# Side-chain substitutions in a minibinder against ComK

The target was competence protein ComK from Macrococcus.

Target sequence: MLIGIVYNIINILTKEKVDMEKYIVNEKTMYIKAYRDGRSVLSEIGEYGRETFIFKKKPLHIIEDSLFFYHASYKARKISTKMIAEIYTKPPIIVQPGTQTYFFPTHSDRSNDMAWINVHYVNRFHAGEYYDTVVEFDDQSQVSFPVTTYTFNTQYLHGIKLEYCVRAKALKQEMYTQEAVHFDKCRANLFEMLAMYALLEKKV

Starting binder sequence: NEEIREIIRLLQRESRIADRIYERRLRRYLRIIEALKNDGDGDLDDNEERAQRHFYRFHRFKRRYLRDKRFLREQIEYWEERLQ

Backbone model:
Amino acid sequence: MLIGIVYNIINILTKEKVDMEKYIVNEKTMYIKAYRDGRSVLSEIGEYGRETFIFKKKPLHIIEDSLFFYHASYKARKISTKMIAEIYTKPPIIVQPGTQTYFFPTHSDRSNDMAWINVHYVNRFHAGEYYDTVVEFDDQSQVSFPVTTYTFNTQYLHGIKLEYCVRAKALKQEMYTQEAVHFDKCRANLFEMLAMYALLEKKV
Amino acid sequence: NEEIREIIRLLQRESRIADRIYERRLRRYLRIIEALKNDGDGDLDDNEERAQRHFYRFHRFKRRYLRDKRFLREQIEYWEERLQ
């Protein structure tokens, strides 16, 4: 009796410890922002409709852990983005294929200021007071990121481009016999991308 | 049960109205983007900036439309479960 109770407690504590040791990006993850604690770089994590919290890994490590959980690697995702969308600098990535987990970085992956932001939660953004960008997310929370709005806009559109290219490629494979969709969508100019992205959205 | 059916009918009507508005706004947006794309006399950089601003406005509207559609669907399902 007592031994069985101890085993149950140990199993519960072990399970909770494992969950606390890794954060796995999911469909509610809006952003992962660098948080400095002395010389350590941790993460401020925002999930839709939840109070923010600090996690004791830097943003890139969270991305790497999440990708490993989903049977991938950060290096492989960067290569995939370069091949699919021809984005070579600070490429956005898909964390969990088949879901709305399209994340773009605000900085290079060598930067201690790096954040990862899900394109699907960005409602609007504007310049802050000190060369930063204030983002309003879908839950109306507002978060400042230490990146210029010009750079933020570029990275956001890279995230949009990645999703467009992935969805266009999947659609082309499904419509193999259709004659109207055999153009190189990865080389569409800005106007074409913005128009075609609006057309590829799923119905509700 | 008759009052519940009336609520469902009103929610379904709101959903159809939202769809009609969305389709109209989408067509207008696409026409604007096409016009900016084909404006050979205009400044390319200025037209690209205008296209981005129209995209952000339309994208915000679309996100609100999708949230409203989800809410209406959930409300319709809620009331349908309360029918005898």

All structures and binding outcomes described here were computational predictions, and none was measured in an experiment.

## 1. Ala51 to Tyr

The first candidate changed Ala51, in the binder's second helix, to Tyr, and the modelled interaction became far weaker. The alanine's methyl group had rested against target Phe191, a ring surrounded by side chains from both binder helices. With tyrosine there, no reliable arrangement of the complex emerged, probably because so crowded a site had no room for a second ring. The starting sequence remained the working design.

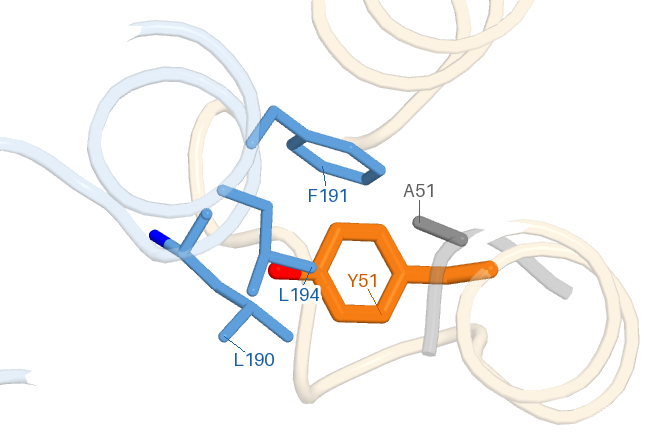
Binder Ala51 to Tyr, overlaid on the earlier pose, with the old side chain in gray, the new one in orange, and target Leu190, Phe191 and Leu194 in blue. Here and below, any dashes link polar atoms that lie close in one sampled model; a bond that most other predictions lack is treated as absent in the text.

## 2. Lys62 to Arg

Changing Lys62 to Arg, further along the second helix, left the modelled interaction essentially unchanged. The lysine had made a hydrogen bond to the backbone of target Ala198 and leaned on Glu201, whereas the arginine only grazed Glu201 and Lys202. Elsewhere, binder Tyr56 picked up packing against target Asn153, which may have offset that loss. The substitution was not adopted from this candidate.

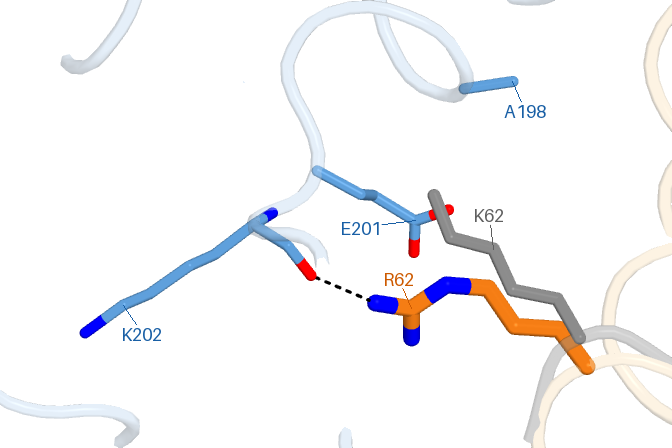
Binder Lys62 to Arg, with target Ala198, Glu201 and Lys202.

## 3. Tyr29 to Phe, Gln52 to Glu and Lys62 to Arg

This candidate combined Tyr29 to Phe in the first helix with Gln52 to Glu and Lys62 to Arg in the second, and it was superior by the score. Lacking the hydroxyl, Phe29 gave up a hydrogen bond to the backbone of target Leu194, but its ring still lay against Leu194 and Ala198. Glu52 did what the glutamine had done, hydrogen bonding to target Asn153 and touching Leu157 and Leu190. Arg62 lost the lysine's contact with target Glu201 but bonded to the backbone of both Ala198 and Leu200, a job that suits a guanidinium group with its several donors.

That extra bond may have helped, but Arg62 alone had made no real difference, so no single substitution could take the credit. All three went into the working design.

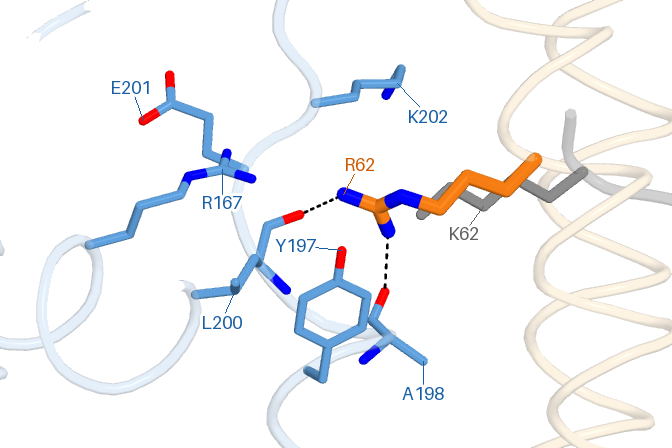
Binder Lys62 to Arg, with target Arg167, Tyr197, Ala198, Leu200, Glu201 and Lys202.

## 4. Tyr56 to His

The modelled interaction grew stronger when Tyr56, in the second helix, was changed to His. Histidine kept the tyrosine's packing against target Phe125 and Tyr156, along with its hydrogen bond to Asn153. It no longer reached target Leu157, which now met binder Phe55. A plausible reading was that the smaller ring supplied the same aromatic and polar contacts while letting its neighbour settle onto the hydrophobic surface. His56 was carried forward.

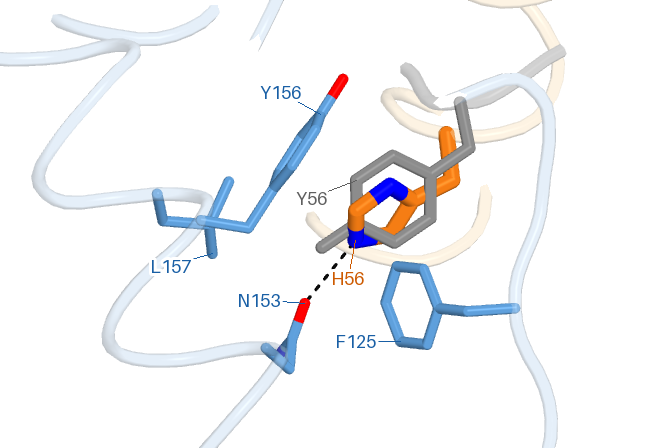
Binder Tyr56 to His, with target Phe125, Asn153, Tyr156 and Leu157.

## 5. Glu48 to Phe

Glu48 to Phe, in the second helix, was far inferior to the working design by the score. Although charged at its tip, glutamate has a short hydrocarbon stem, and this one had been lying against target Leu190 and Phe191. The phenylalanine candidate could not be placed on the target with any certainty. The ring may have been too bulky, or the lost carboxylate may have mattered to the binder itself. Glu48 stayed.

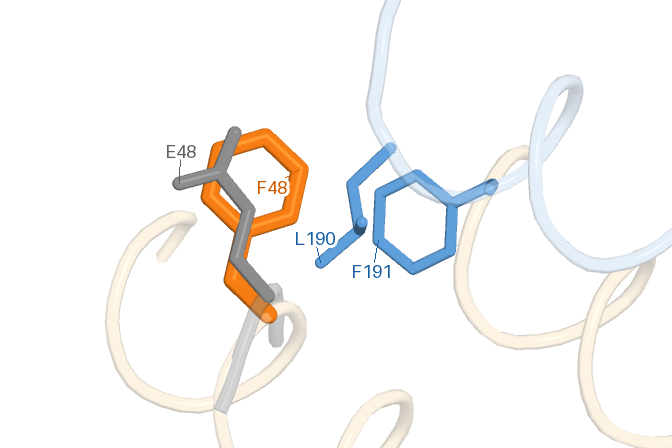
Binder Glu48 to Phe, beside target Leu190 and Phe191.

## 6. Arg67 to Trp

With Arg67 changed to Trp in the second helix, the modelled interaction got much weaker. In the working design, the arginine formed a salt bridge with target Asp138, whereas the tryptophan found no lasting contact with the target. A neutral indole cannot replace a charge pair, so the lost bridge was the likeliest cause. The arginine was retained.

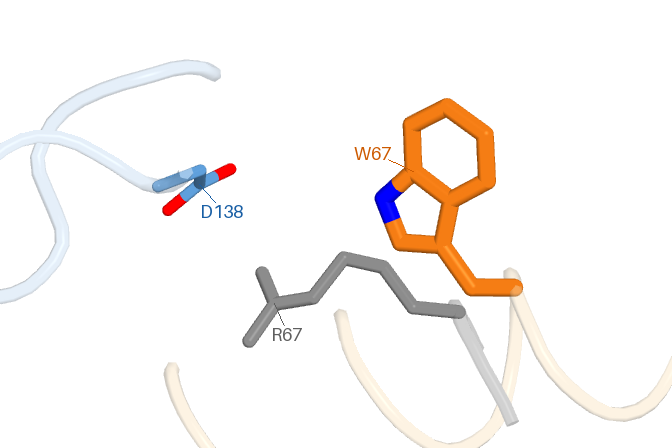
Binder Arg67 to Trp, with target Asp138.

## 7. Ala51 to Phe

The next candidate took Ala51 to Phe and was inferior by the score, by a wide margin. The alanine's contact with target Phe191 gave way to a complex with no dependable geometry. Since phenylalanine fared like tyrosine at this second-helix position, the trouble appeared to be the size of the ring, with or without a hydroxyl. The working design kept its alanine.

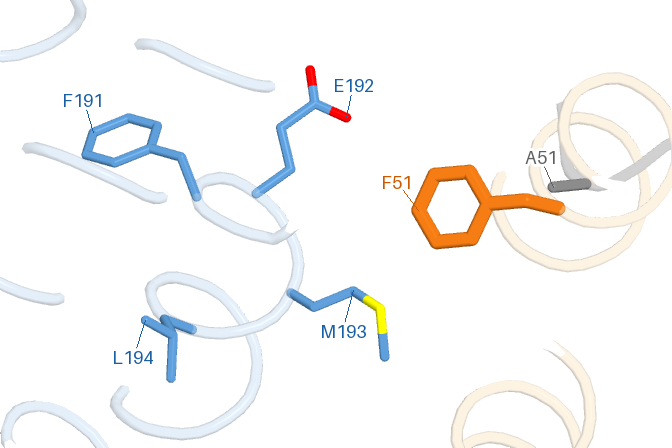
Binder Ala51 to Phe, with target Phe191, Glu192, Met193 and Leu194.

## 8. Glu48 to Ile

A much weaker modelled interaction followed the substitution of Glu48 to Ile. The isoleucine touched target Leu190 and Phe191 just as the glutamate had, so the contacts did not explain the drop. Taken with the phenylalanine result, it suggested that hydrophobic contact alone was not enough here, and that glutamate's charge or flexible shape contributed something. The candidate was set aside.

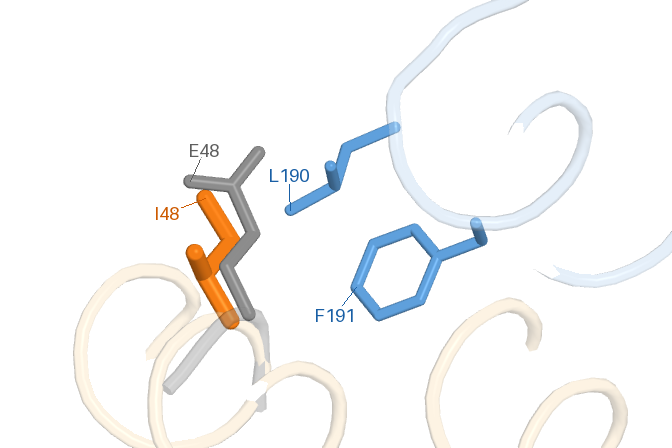
Binder Glu48 to Ile, beside target Leu190 and Phe191.

## 9. Ile33 to Trp

In the first helix, Ile33 to Trp proved greatly inferior by the score. The isoleucine had formed part of the enclosure around target Phe191, and with tryptophan the prediction did not settle on a convincing binding mode. As at binder position 51, a large ring probably took up space that the target's phenylalanine needed. Ile33 was left in place.

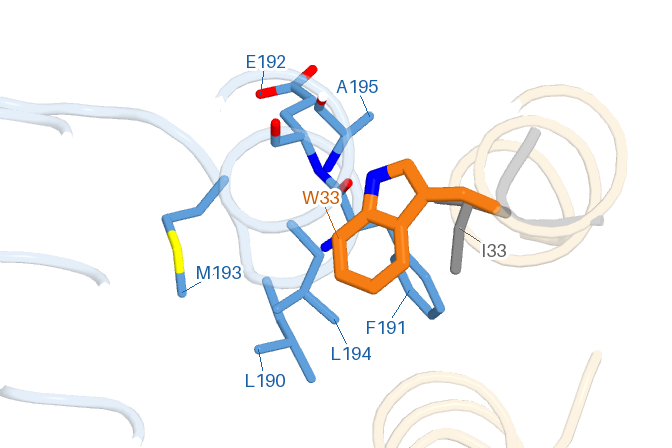
Binder Ile33 to Trp, overlaid on the earlier pose, with target Leu190 through Ala195.

## 10. Leu30 to Tyr

Changing Leu30 to Tyr, one turn earlier in the same helix, weakened the modelled interaction sharply. Leucine had sat against target Ala195 and Leu199, a nonpolar patch well matched to an aliphatic side chain. The tyrosine candidate's placement was too uncertain to read contacts from, though a longer, rigid side chain with a polar tip may simply have fitted that patch poorly. The leucine stayed.

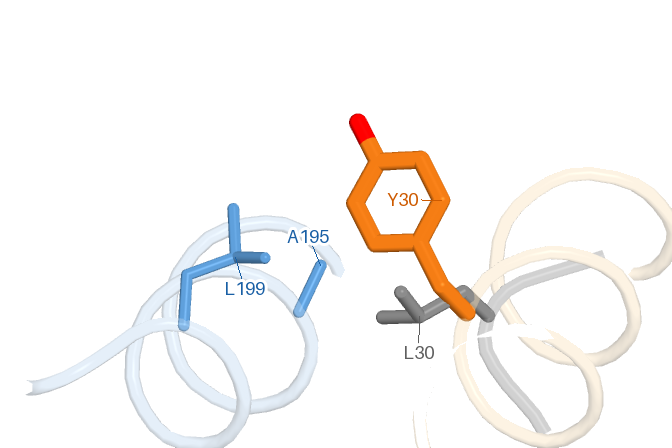
Binder Leu30 to Tyr, with target Ala195 and Leu199.

## 11. Lys37 to Met

By the score, Lys37 to Met in the first helix was far inferior. Lysine had done two jobs, lying along target Phe191 and forming a salt bridge with Glu192. Methionine can mimic the hydrocarbon portion but carries no charge, and it yielded no trustworthy model of the complex. This pointed to the salt bridge as an important part of the lysine's role, and the working design went on unchanged.

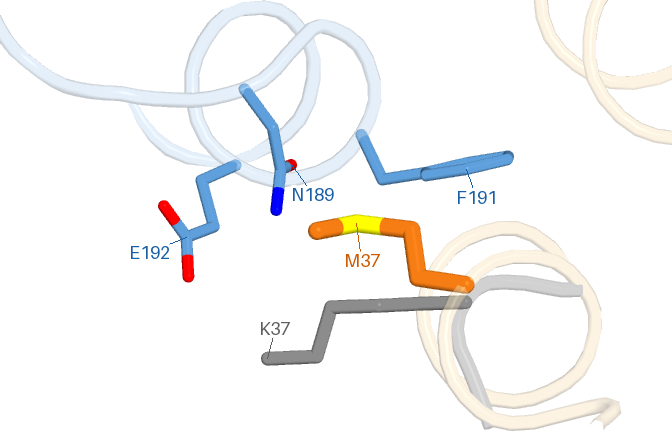
Binder Lys37 to Met, overlaid on the earlier pose, with target Asn189, Phe191 and Glu192.

## 12. His59 to Asn

His59 to Asn, in the second helix, made the modelled interaction stronger. The histidine had rested against target Tyr197, while the asparagine formed a hydrogen bond with Tyr156 instead. Binder Lys37 also gained packing against its salt-bridge partner, target Glu192. A compact amide that can donate or accept a hydrogen bond seemed to suit this spot near two tyrosines better than the ring had. Asn59 joined the working design.

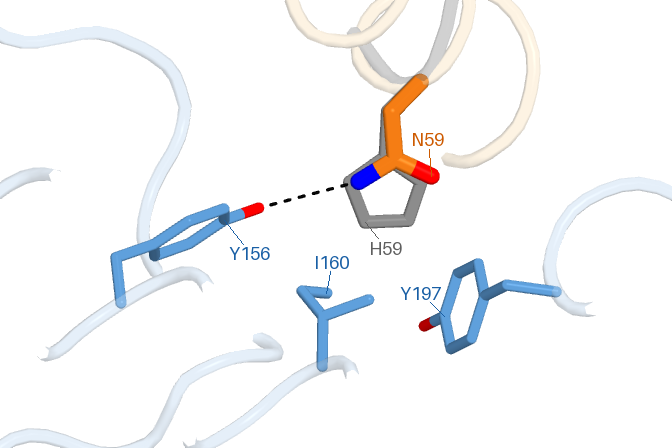
Binder His59 to Asn, with target Tyr156, Ile160 and Tyr197.

## 13. Arg62 to Lys

Returning Arg62 to Lys gave a candidate that was inferior by the score. In the working design as it now stood, the arginine no longer showed its backbone hydrogen bonds and lay near target Arg167, a like charge. The lysine bonded to the backbone of target Ala198 and Leu200, and binder Leu26 gained a contact with target Leu199. These changes looked favorable, so the contacts did not account for the result. Arg62 was kept.

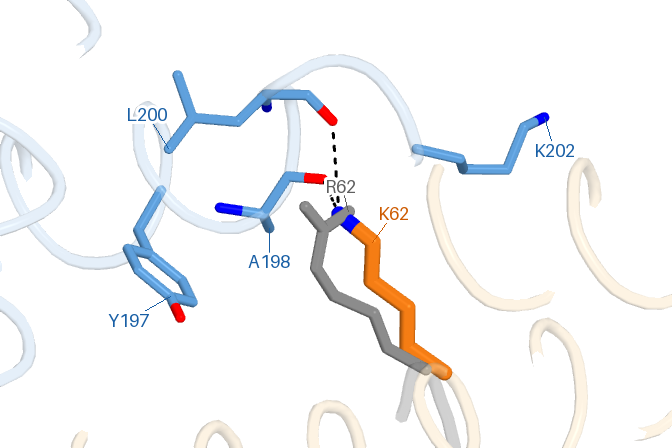
Binder Arg62 to Lys, with target Tyr197, Ala198, Leu200 and Lys202.

## 14. Glu48 to Asp, Phe55 to Lys and Arg60 to Lys

Three second-helix substitutions came together, Glu48 to Asp, Phe55 to Lys and Arg60 to Lys, and the modelled interaction became far weaker. Beforehand, Glu48 had touched target Leu190 and Phe191, and Phe55 had covered target Leu157, Ile160, Leu194 and Tyr197. Arg60 had lain against target Asn123 and Arg124, despite sharing the latter's charge. Afterwards, no well-defined complex was predicted.

Putting a charge on the hydrophobic patch under Phe55 was an obvious suspect, but position 48 had also been sensitive, and the three effects could not be separated. None was carried forward.

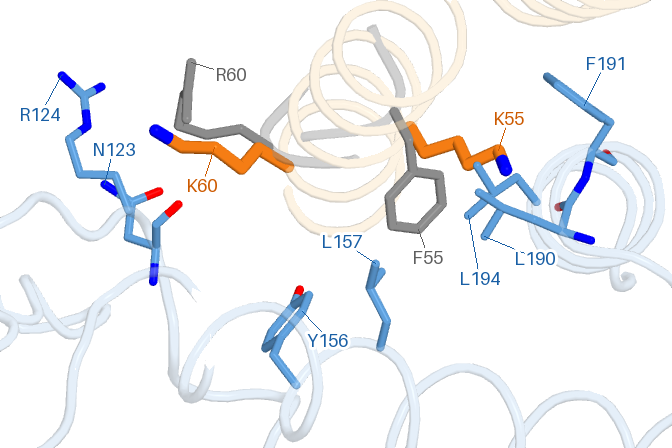
Binder Phe55 to Lys and Arg60 to Lys, overlaid on the earlier pose, with target Asn123, Arg124, Tyr156, Leu157, Leu190, Phe191 and Leu194.

## 15. Asn47 to Val

Asn47 to Val, in the second helix, came out much inferior by the score. The asparagine had only brushed target Phe191, yet the valine candidate had no clear docking position. So slight a contact did not explain so large a loss, although beta-branched valine may have disturbed the helix or its local packing. The substitution was dropped.

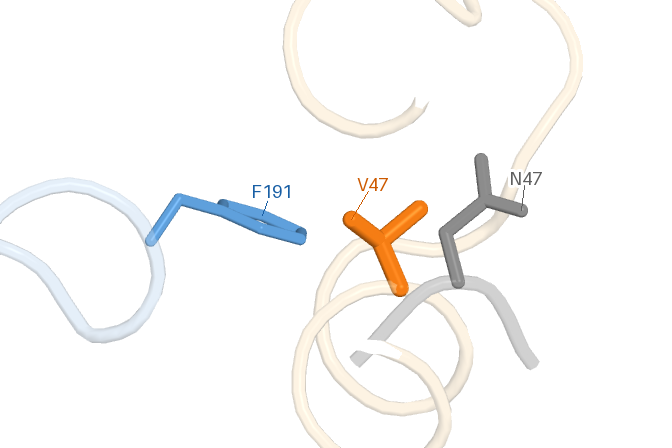
Binder Asn47 to Val, overlaid on the earlier pose, with target Phe191.

## The final design and what the predictions favored

Candidate 12 was the best overall and was far superior to the starting binder by the score. It carried Tyr29 to Phe, Gln52 to Glu, Tyr56 to His, His59 to Asn and Lys62 to Arg.

Final binder sequence: NEEIREIIRLLQRESRIADRIYERRLRRFLRIIEALKNDGDGDLDDNEERAERHFHRFNRFRRRYLRDKRFLREQIEYWEERLQ

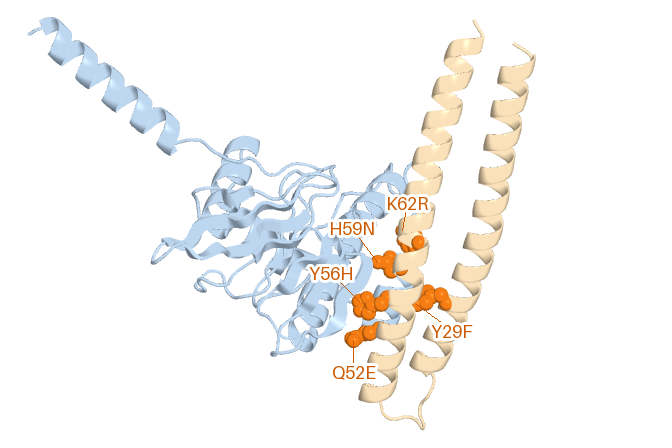
The final complex, with the target in pale blue, the binder in pale orange and the side chains that differ from the start as orange spheres.

The predictions favored preserving the pocket around target Phe191, built from binder Ile33, Leu36, Lys37, Leu44, Glu48 and Ala51. That meant a small residue at 51, an aliphatic one at 33, glutamate at 48 and a positive charge at 37 to pair with target Glu192. Binder Phe29, Leu30 and Phe55 covered the adjoining hydrophobic surface.

Along the second helix, the models preferred compact hydrogen-bonding side chains at 56 and 59, with His56 joining Glu52 at target Asn153 and Asn59 reaching target Tyr156. Binder Arg63 and Arg67 supplied positive charge opposite target Asp138, and arginine was preferred to lysine at 62 in the final setting.

The changes to avoid, by these predictions, were large rings at binder positions 30, 33 and 51, hydrophobic replacements at 47 and 48, and loss of the charge at 37 or 67. A charge at 55 was also suspect, though it was never tried alone.